Designing a minibinder against the Ras-GAP domain of yeast IRA2

This site on the Ras-GAP domain of Saccharomyces cerevisiae IRA2 poses a problem of mixed chemistry. Its helices present valine, leucine, methionine and cysteine among polar and charged side chains, so a binder has to cover greasy surface without leaving the polar groups short of water or partners.

The target sequence is: NATHIVVAQLIKNEIEKSSRPTDILRRNSCATRSLSMLARSKGNEYLIRTLQPLLKKIIQNRDFFEIEKLKPEDSDAERQIELFVKYMNELLESISNSVSYFPPPLFYICQNIYKVACEKFPDHAIIAAGSFVFLRFFCPALVSPDSENIIDISHLSEKRTFISLAKVIQNIANGSENFSRWPALCSQKDFLKECSDRIFRFLAEL

The starting minibinder, 90 residues long, is: LSLKEGKSKDDAIAEYESIKKDYDKVINTNDSDKIREVELKIAKFFENFDDDTAKLKRNASRAVTTLYDKKLLLRILFLQMENAIEELLQ

Modelled complex:
Amino acid sequence: NATHIVVAQLIKNEIEKSSRPTDILRRNSCATRSLSMLARSKGNEYLIRTLQPLLKKIIQNRDFFEIEKLKPEDSDAERQIELFVKYMNELLESISNSVSYFPPPLFYICQNIYKVACEKFPDHAIIAAGSFVFLRFFCPALVSPDSENIIDISHLSEKRTFISLAKVIQNIANGSENFSRWPALCSQKDFLKECSDRIFRFLAEL
Amino acid sequence: LSLKEGKSKDDAIAEYESIKKDYDKVINTNDSDKIREVELKIAKFFENFDDDTAKLKRNASRAVTTLYDKKLLLRILFLQMENAIEELLQ
Repeated sequence: NATHIVVAQLIKNEIEKSSRPTDILRRNSCATRSLSMLARSKGNEYLIRTLQPLLKKIIQNRDFFEIEKLKPEDSDAERQIELFVKYMNELLESISNSVSYFPPPLFYICQNIYKVACEKFPDHAIIAAGSFVFLRFFCPALVSPDSENIIDISHLSEKRTFISLAKVIQNIANGSENFSRWPALCSQKDFLKECSDRIFRFLAEL
Repeated sequence: LSLKEGKSKDDAIAEYESIKKDYDKVINTNDSDKIREVELKIAKFFENFDDDTAKLKRNASRAVTTLYDKKLLLRILFLQMENAIEELLQ
């Protein structure tokens, strides 16, 4: 119950040393490594509760996709886009519904990051909070759910599907509105805008 | 982190090596008291440095009560100690 206070101070010192708002929590420093250890430890049950049912559903249904390598004219594009939209909606719904059981020590860390970032880089404080929440907490669990003790995976297609979800979330959490990396999603601009709104609304509720 | 004025680099490295041996012996055990002993040794190690979080480290070591929280804090403190030694050796 005191460990998150040590980590919070290390992170505060790291943010105060940052010369650019885009560098906040981007380095693999002692502070960010400590944050990752705390997040894995205090957040594992939360991540299982929030993510495991969806990941199991994808695996059981064999609803695999790899959106980044897909072109809109590909014969399989319509099916993969439809699956991506379906599961991104379900993922963001689960995340949005999880505020009430977000782990208290990680909630403290998130608020501390926002507060410190507001003082030094006020226009980027929400992005800094998102860097912790999505890039250092949710996204690693999607990219390597077996290593993060969320669910066992047995096939590369499973991993590629989860990475596809994670990469889009990372782009949104970085504050980017540029989705040129995903040509197959060119028809989904309204959906991606909705996803962005949901992600930043979730961050604001924290 | 920088060593405080008058503190020996060789003494800090020797202290690290001693603590590393103790850490390796206790980290995978259920011996809550020995784990706390190593946590406090690391907190004391940082008193040799200009480290504005040294008091927080000591206070956290005394405040954590469950075996789980003690192991987590120990792993985090050990990571910080390794980083401090790596910087010292540069």

Every structure and outcome here is a computed prediction, with no binding measured. Each step mutates the parent, meaning the best design so far.

Step 1. K57N changes a lysine on binder helix 3 that only grazes target Val6. With this mutation, the predicted hold on the target is essentially unchanged. Asparagine is just as marginal against Val6, and the parent stays.

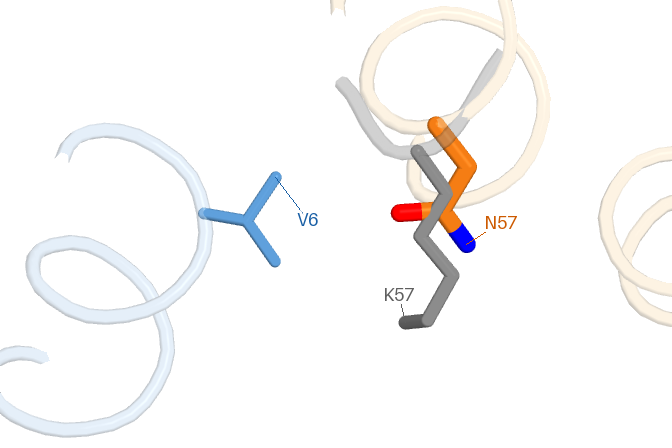
K57N beside target Val6, with the old side chain in gray, the new one in orange and the target residue in blue. In every panel, a dashed line is a polar contact in that particular model; only those that persist from model to model count as bonds in the text.

Step 2. T53L replaces a helix 3 threonine resting on target Gln9. The binder likely ranks alongside the parent, which is kept. Leucine merely brushes target Gln9 and Asn13, polar neighbors that probably offer a larger hydrocarbon little.

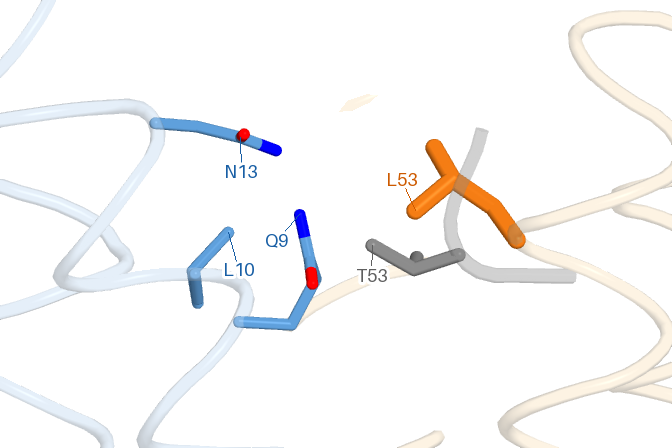
T53L with target Gln9, Leu10 and Asn13.

Step 3. Q80M alters a helix 4 glutamine lying against target Leu10 and Cys30. When you put it in, predicted affinity holds. Methionine keeps those partners and reaches target Val6, but that apparently brings no net benefit, and glutamine stays.

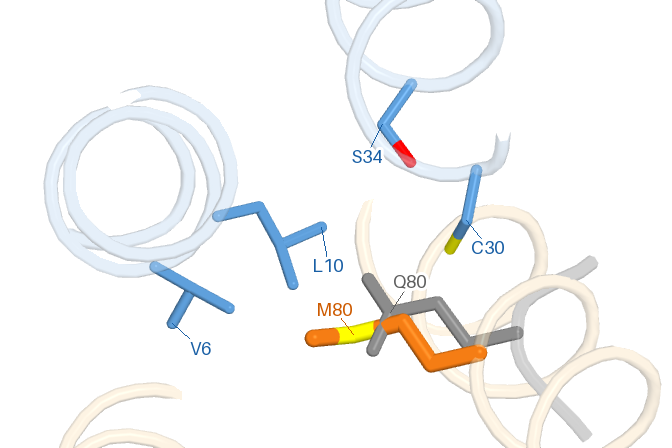
Q80M with target Val6, Leu10, Cys30 and Ser34.

Step 4. N83L replaces a helix 4 asparagine that sits on target Cys30. As long as it is included, the binder is expected to underperform the parent badly, so it is dropped. No reliable bound arrangement emerges, which leaves no contacts to explain the loss.

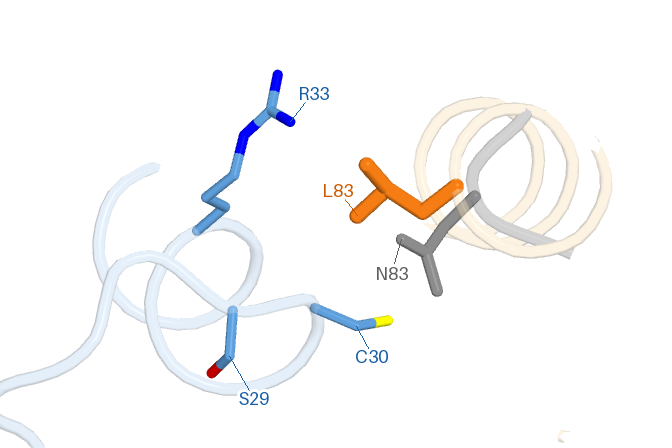
N83L with target Ser29, Cys30 and Arg33.

Step 5. Y16K, E39S and Y68K arrive together. Binder Tyr16 (helix 1) and Glu39 (helix 2) have no consistent target contact, while Tyr68 (helix 4) lies against target Ser41 and hydrogen-bonds to its side chain and backbone. The modelled hold tightens greatly, and this becomes the parent. Lys68 keeps only the backbone bond, and Lys16 and Ser39 remain off the interface. Binder Leu72 gains target Met37 and binder Ile76 gains target Val7, while helix 3 gives up a hydrogen bond to target Asn13. The binder may be seating differently, but no single mutation can take the credit.

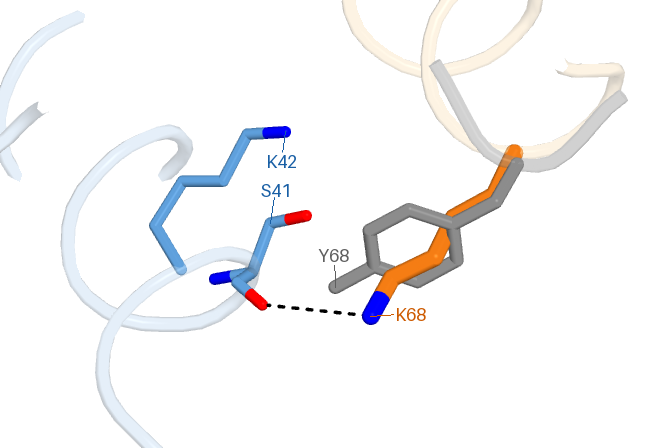
Y68K with target Ser41 and Lys42.

Step 6. L72K, L73A and Q80V all fall on helix 4. Leu72 covers target Thr3, Met37, Leu38 and Ser41, Leu73 meets target Thr3, and Gln80 meets target Leu10 and Cys30. The binder likely ranks far below the parent and is discarded. It cannot be placed with confidence. Burying a charge at position 72 is a plausible cause, though shortening the other side chains could also matter.

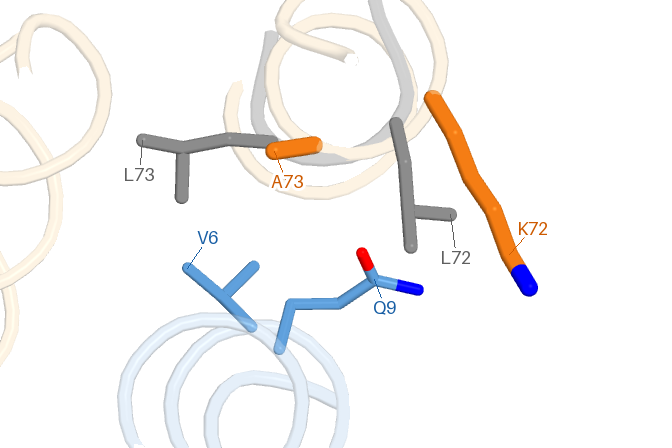
L72K and L73A near target Val6 and Gln9, with the old binder superimposed on the new pose.

Step 7. K57N returns, in a parent whose Lys57 has no persistent target contact. When you put it in here, predicted affinity rises, and the mutation is carried forward. Asn57 skims target Val6, binder Leu73 settles onto that valine, and binder Lys68 leans on target Ser41, although binder Gln80 leaves target Cys30. Given step 1, the benefit seems indirect and dependent on the mutations acquired since.

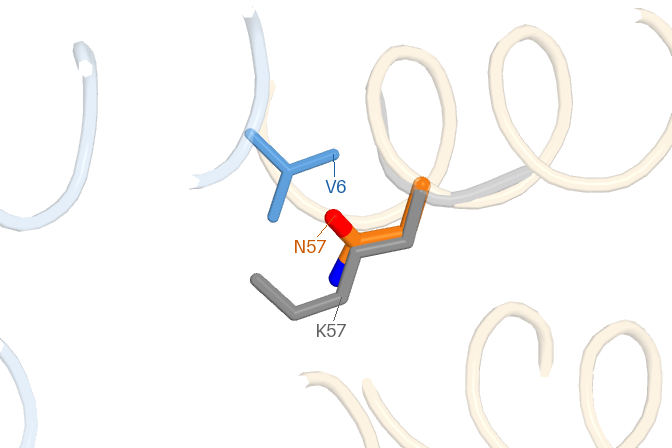
K57N with target Val6.

Step 8. Q80W replaces a glutamine that now rests only on target Leu10. As long as it is included, the binder is expected to outbind the parent, and it takes over that role. Trp80 spans target Val6, Leu10 and Cys30, so its broad indole probably shields this nonpolar patch from water. Methionine reached the same residues without benefit in an earlier parent, which suggests that shape or context matters as well as reach.

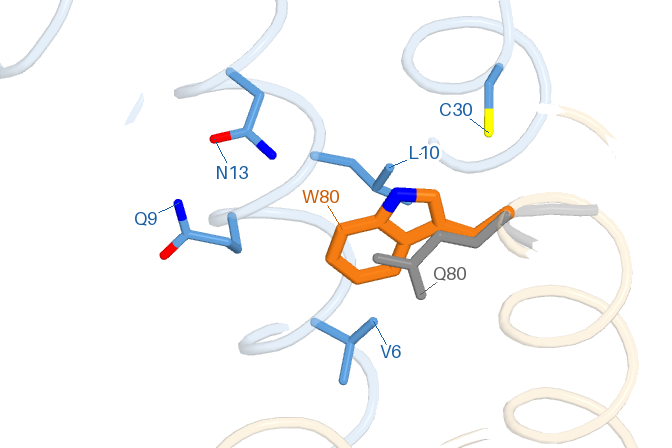
Q80W with target Val6, Gln9, Leu10, Asn13 and Cys30.

Step 9. W80Y puts a phenol in place of the indole lying over target Val6, Leu10 and Cys30. The computed hold loosens, so tryptophan stays. Tyrosine retains Leu10 and Cys30 but misses Val6, and new contacts from binder Leu56 to target Ile5 and Val6 apparently fail to compensate.

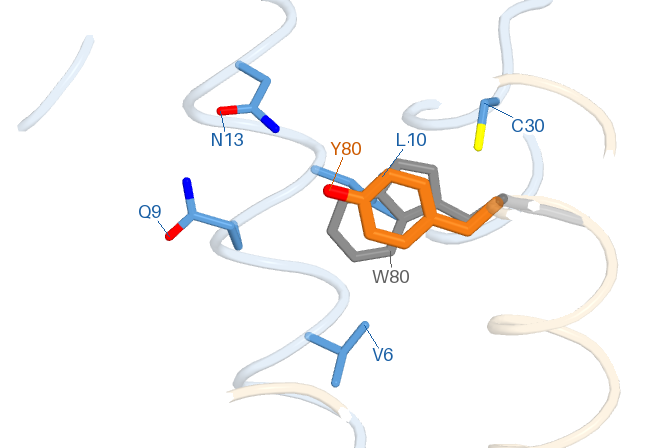
W80Y with target Val6, Leu10 and Cys30.

Step 10. W80L swaps the same tryptophan, on the same patch, for a branched aliphatic residue. The binder likely ranks far below the parent and is set aside. Leu80 keeps target Leu10 and Cys30 but loses Val6. Binder Leu73 and Ile76 also come off target Val6 and Val7, and the salt bridge from binder Glu87 to target Lys17 breaks, suggesting a disturbance along helix 4.

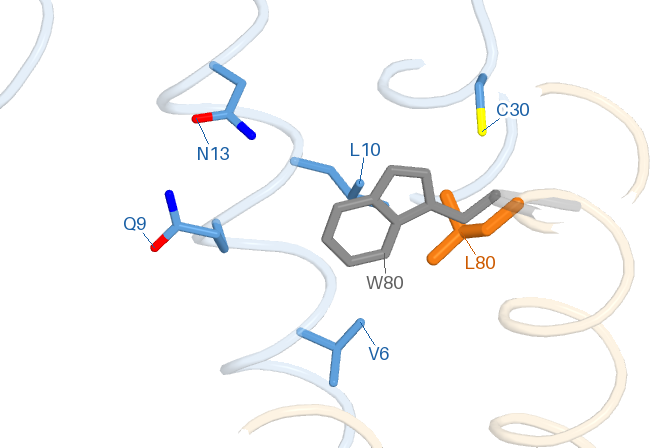
W80L with target Val6, Leu10 and Cys30.

Step 11. K68Y restores tyrosine where lysine bonds to the backbone of target Ser41. When you put it back, predicted affinity holds, and Lys68 is retained. Tyrosine lies against Ser41 and bonds to its side chain instead. Either residue seems to serve, hinting that the gain in step 5 owes something to the mutations outside the interface.

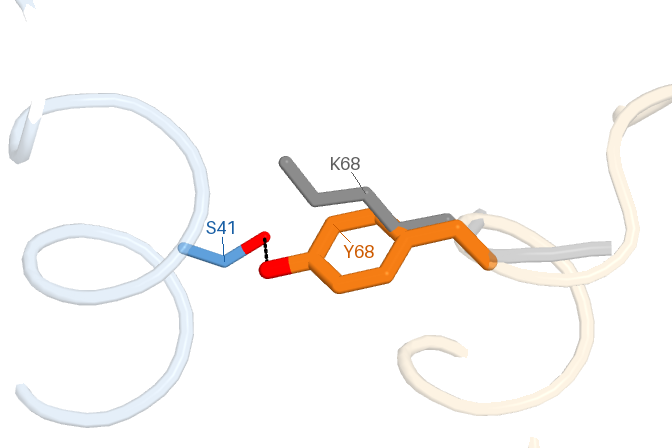
K68Y with target Ser41.

Step 12. N57V replaces the asparagine that skims target Val6. With valine included, the binder is expected to track the parent closely, and Asn57 stays. Val57 has no lasting target contact, and binder Lys68 loses its bond to target Ser41. Perhaps removing lysine mattered more in step 7 than adding asparagine.

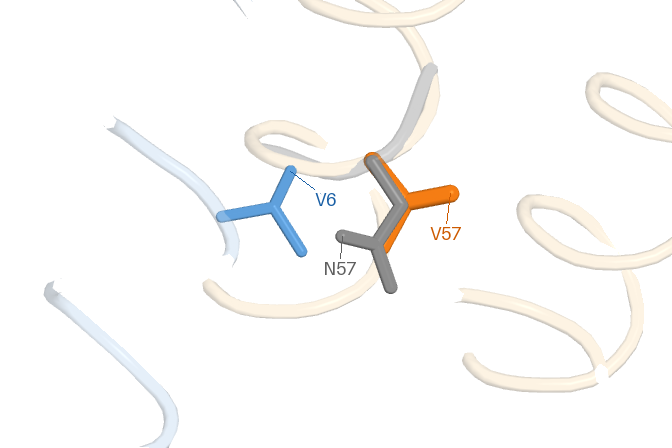
N57V with target Val6.

Step 13. R75V shortens a helix 4 arginine lying on target Met37. The predicted hold is about the same, so the parent stands. Valine still touches Met37, suggesting that this contact needs hydrocarbon more than charge. Binder Leu79 moves from target Cys30 and Arg33 to Met37, and binder Trp80 also leaves Cys30.

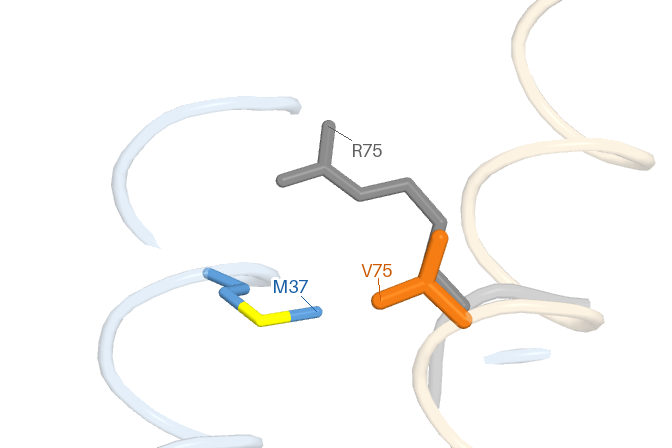
R75V with target Met37.

Step 14. V64T, W80I and N83T come together. In the binder, loop residue Val64 brushes target Asn1, Ala2 and Thr3, Trp80 covers target Val6, Leu10 and Cys30, and Asn83 meets that cysteine. The design likely ranks far below the parent and is dropped. Thr64 grazes Thr3, Thr83 keeps Cys30, and Ile80 loses Val6. The other helix 4 losses of step 10 recur, which casts suspicion on position 80 without isolating it.

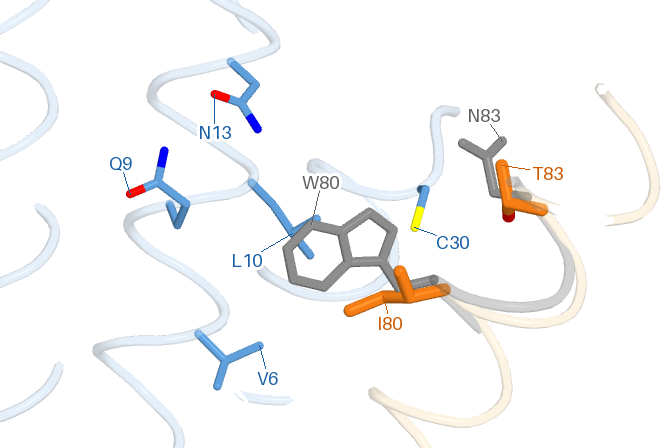
W80I and N83T with target Val6, Leu10 and Cys30.

Step 15. A63L enlarges a helix 3 alanine that just reaches target Ala2. When you put it in, predicted affinity falls sharply, so alanine stays. Leu63 presses on Ala2 and binder Asp69 gains a hydrogen bond to target Thr3, but binder Leu73 loses target Thr3 and Val6, and binder Lys68 releases target Ser41. The extra bulk probably wedges helix 4 out of position.

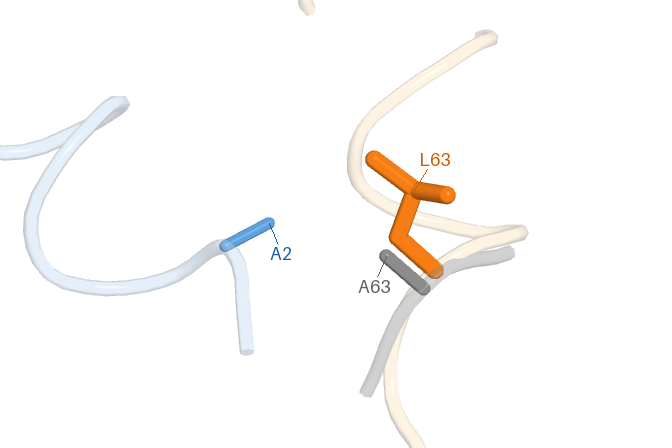
A63L with target Ala2.

Step 16. T65Q changes a loop threonine with no regular partner on the target. As long as it is included, the binder is predicted to keep pace with the parent, which is retained. Glutamine finds no partner either, and binder Arg75 slips off target Met37 at no apparent cost.

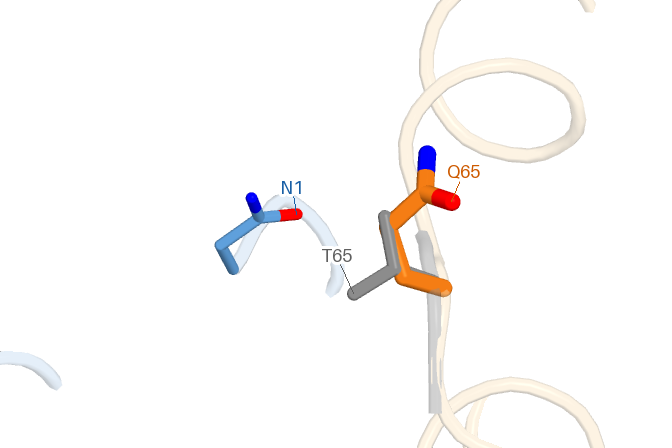
T65Q with target Asn1.

Step 17. W80G removes the side chain covering target Val6, Leu10 and Cys30. The modelled hold loosens, and tryptophan is kept. Gly80 scarcely reaches Cys30, and binder Arg75 and Ile76 leave target Met37. Lost burial is the likely cost. Yet glycine does less harm than leucine, so size alone cannot explain this position; it may help that the Glu87 salt bridge from the binder survives.

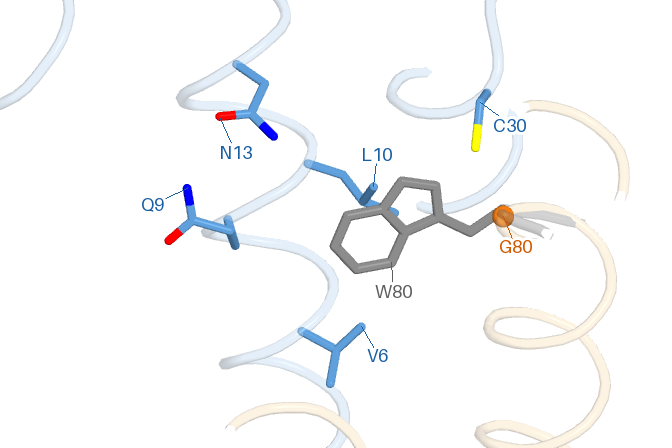
W80G with target Val6, Leu10 and Cys30.

The best design is the one from step 8, carrying Y16K, E39S, K57N, Y68K and Q80W. It is predicted to bind far better than the start, through a confidently modelled interface.

Its sequence is: LSLKEGKSKDDAIAEKESIKKDYDKVINTNDSDKIREVSLKIAKFFENFDDDTAKLNRNASRAVTTLKDKKLLLRILFLWMENAIEELLQ

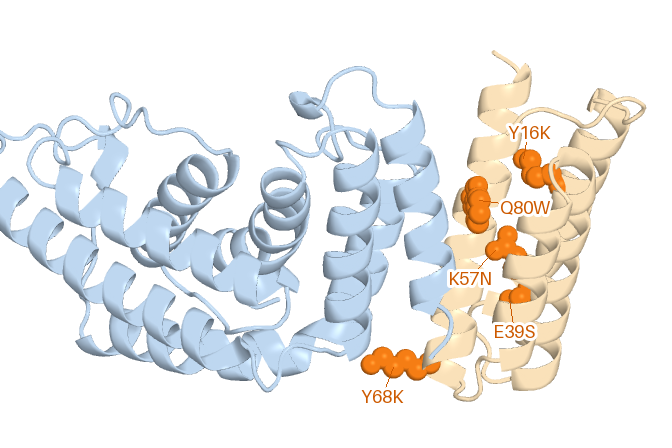
The final complex, with the target in pale blue, the binder in pale orange and side chains that differ from the start as orange spheres.

The predictions favor a binder that lays a nonpolar helical face across this site. On helix 4, Leu72, Leu73, Ile76 and Leu79 cover the target surface around Thr3, Val6, Val7, Cys30 and Met37, and tryptophan is the best residue tried at position 80, bridging target Val6, Leu10 and Cys30. Acids flank this face, with binder Asp69 pairing with target Lys42 and binder Glu87 with target Lys17, though neither is tested by mutation. Binder position 68 accepts lysine or tyrosine as a hydrogen-bond partner for target Ser41, position 75 accepts arginine or valine, and position 57 does about equally well with asparagine or valine.

The predictions also favor keeping binder Ala63 small and retaining Asn83 over leucine. They argue against tyrosine, glycine and especially leucine in place of Trp80, and against combining a charge at position 72 with shorter side chains at 73 and 80. A new contact seems to be worth little if it unseats the rest of helix 4.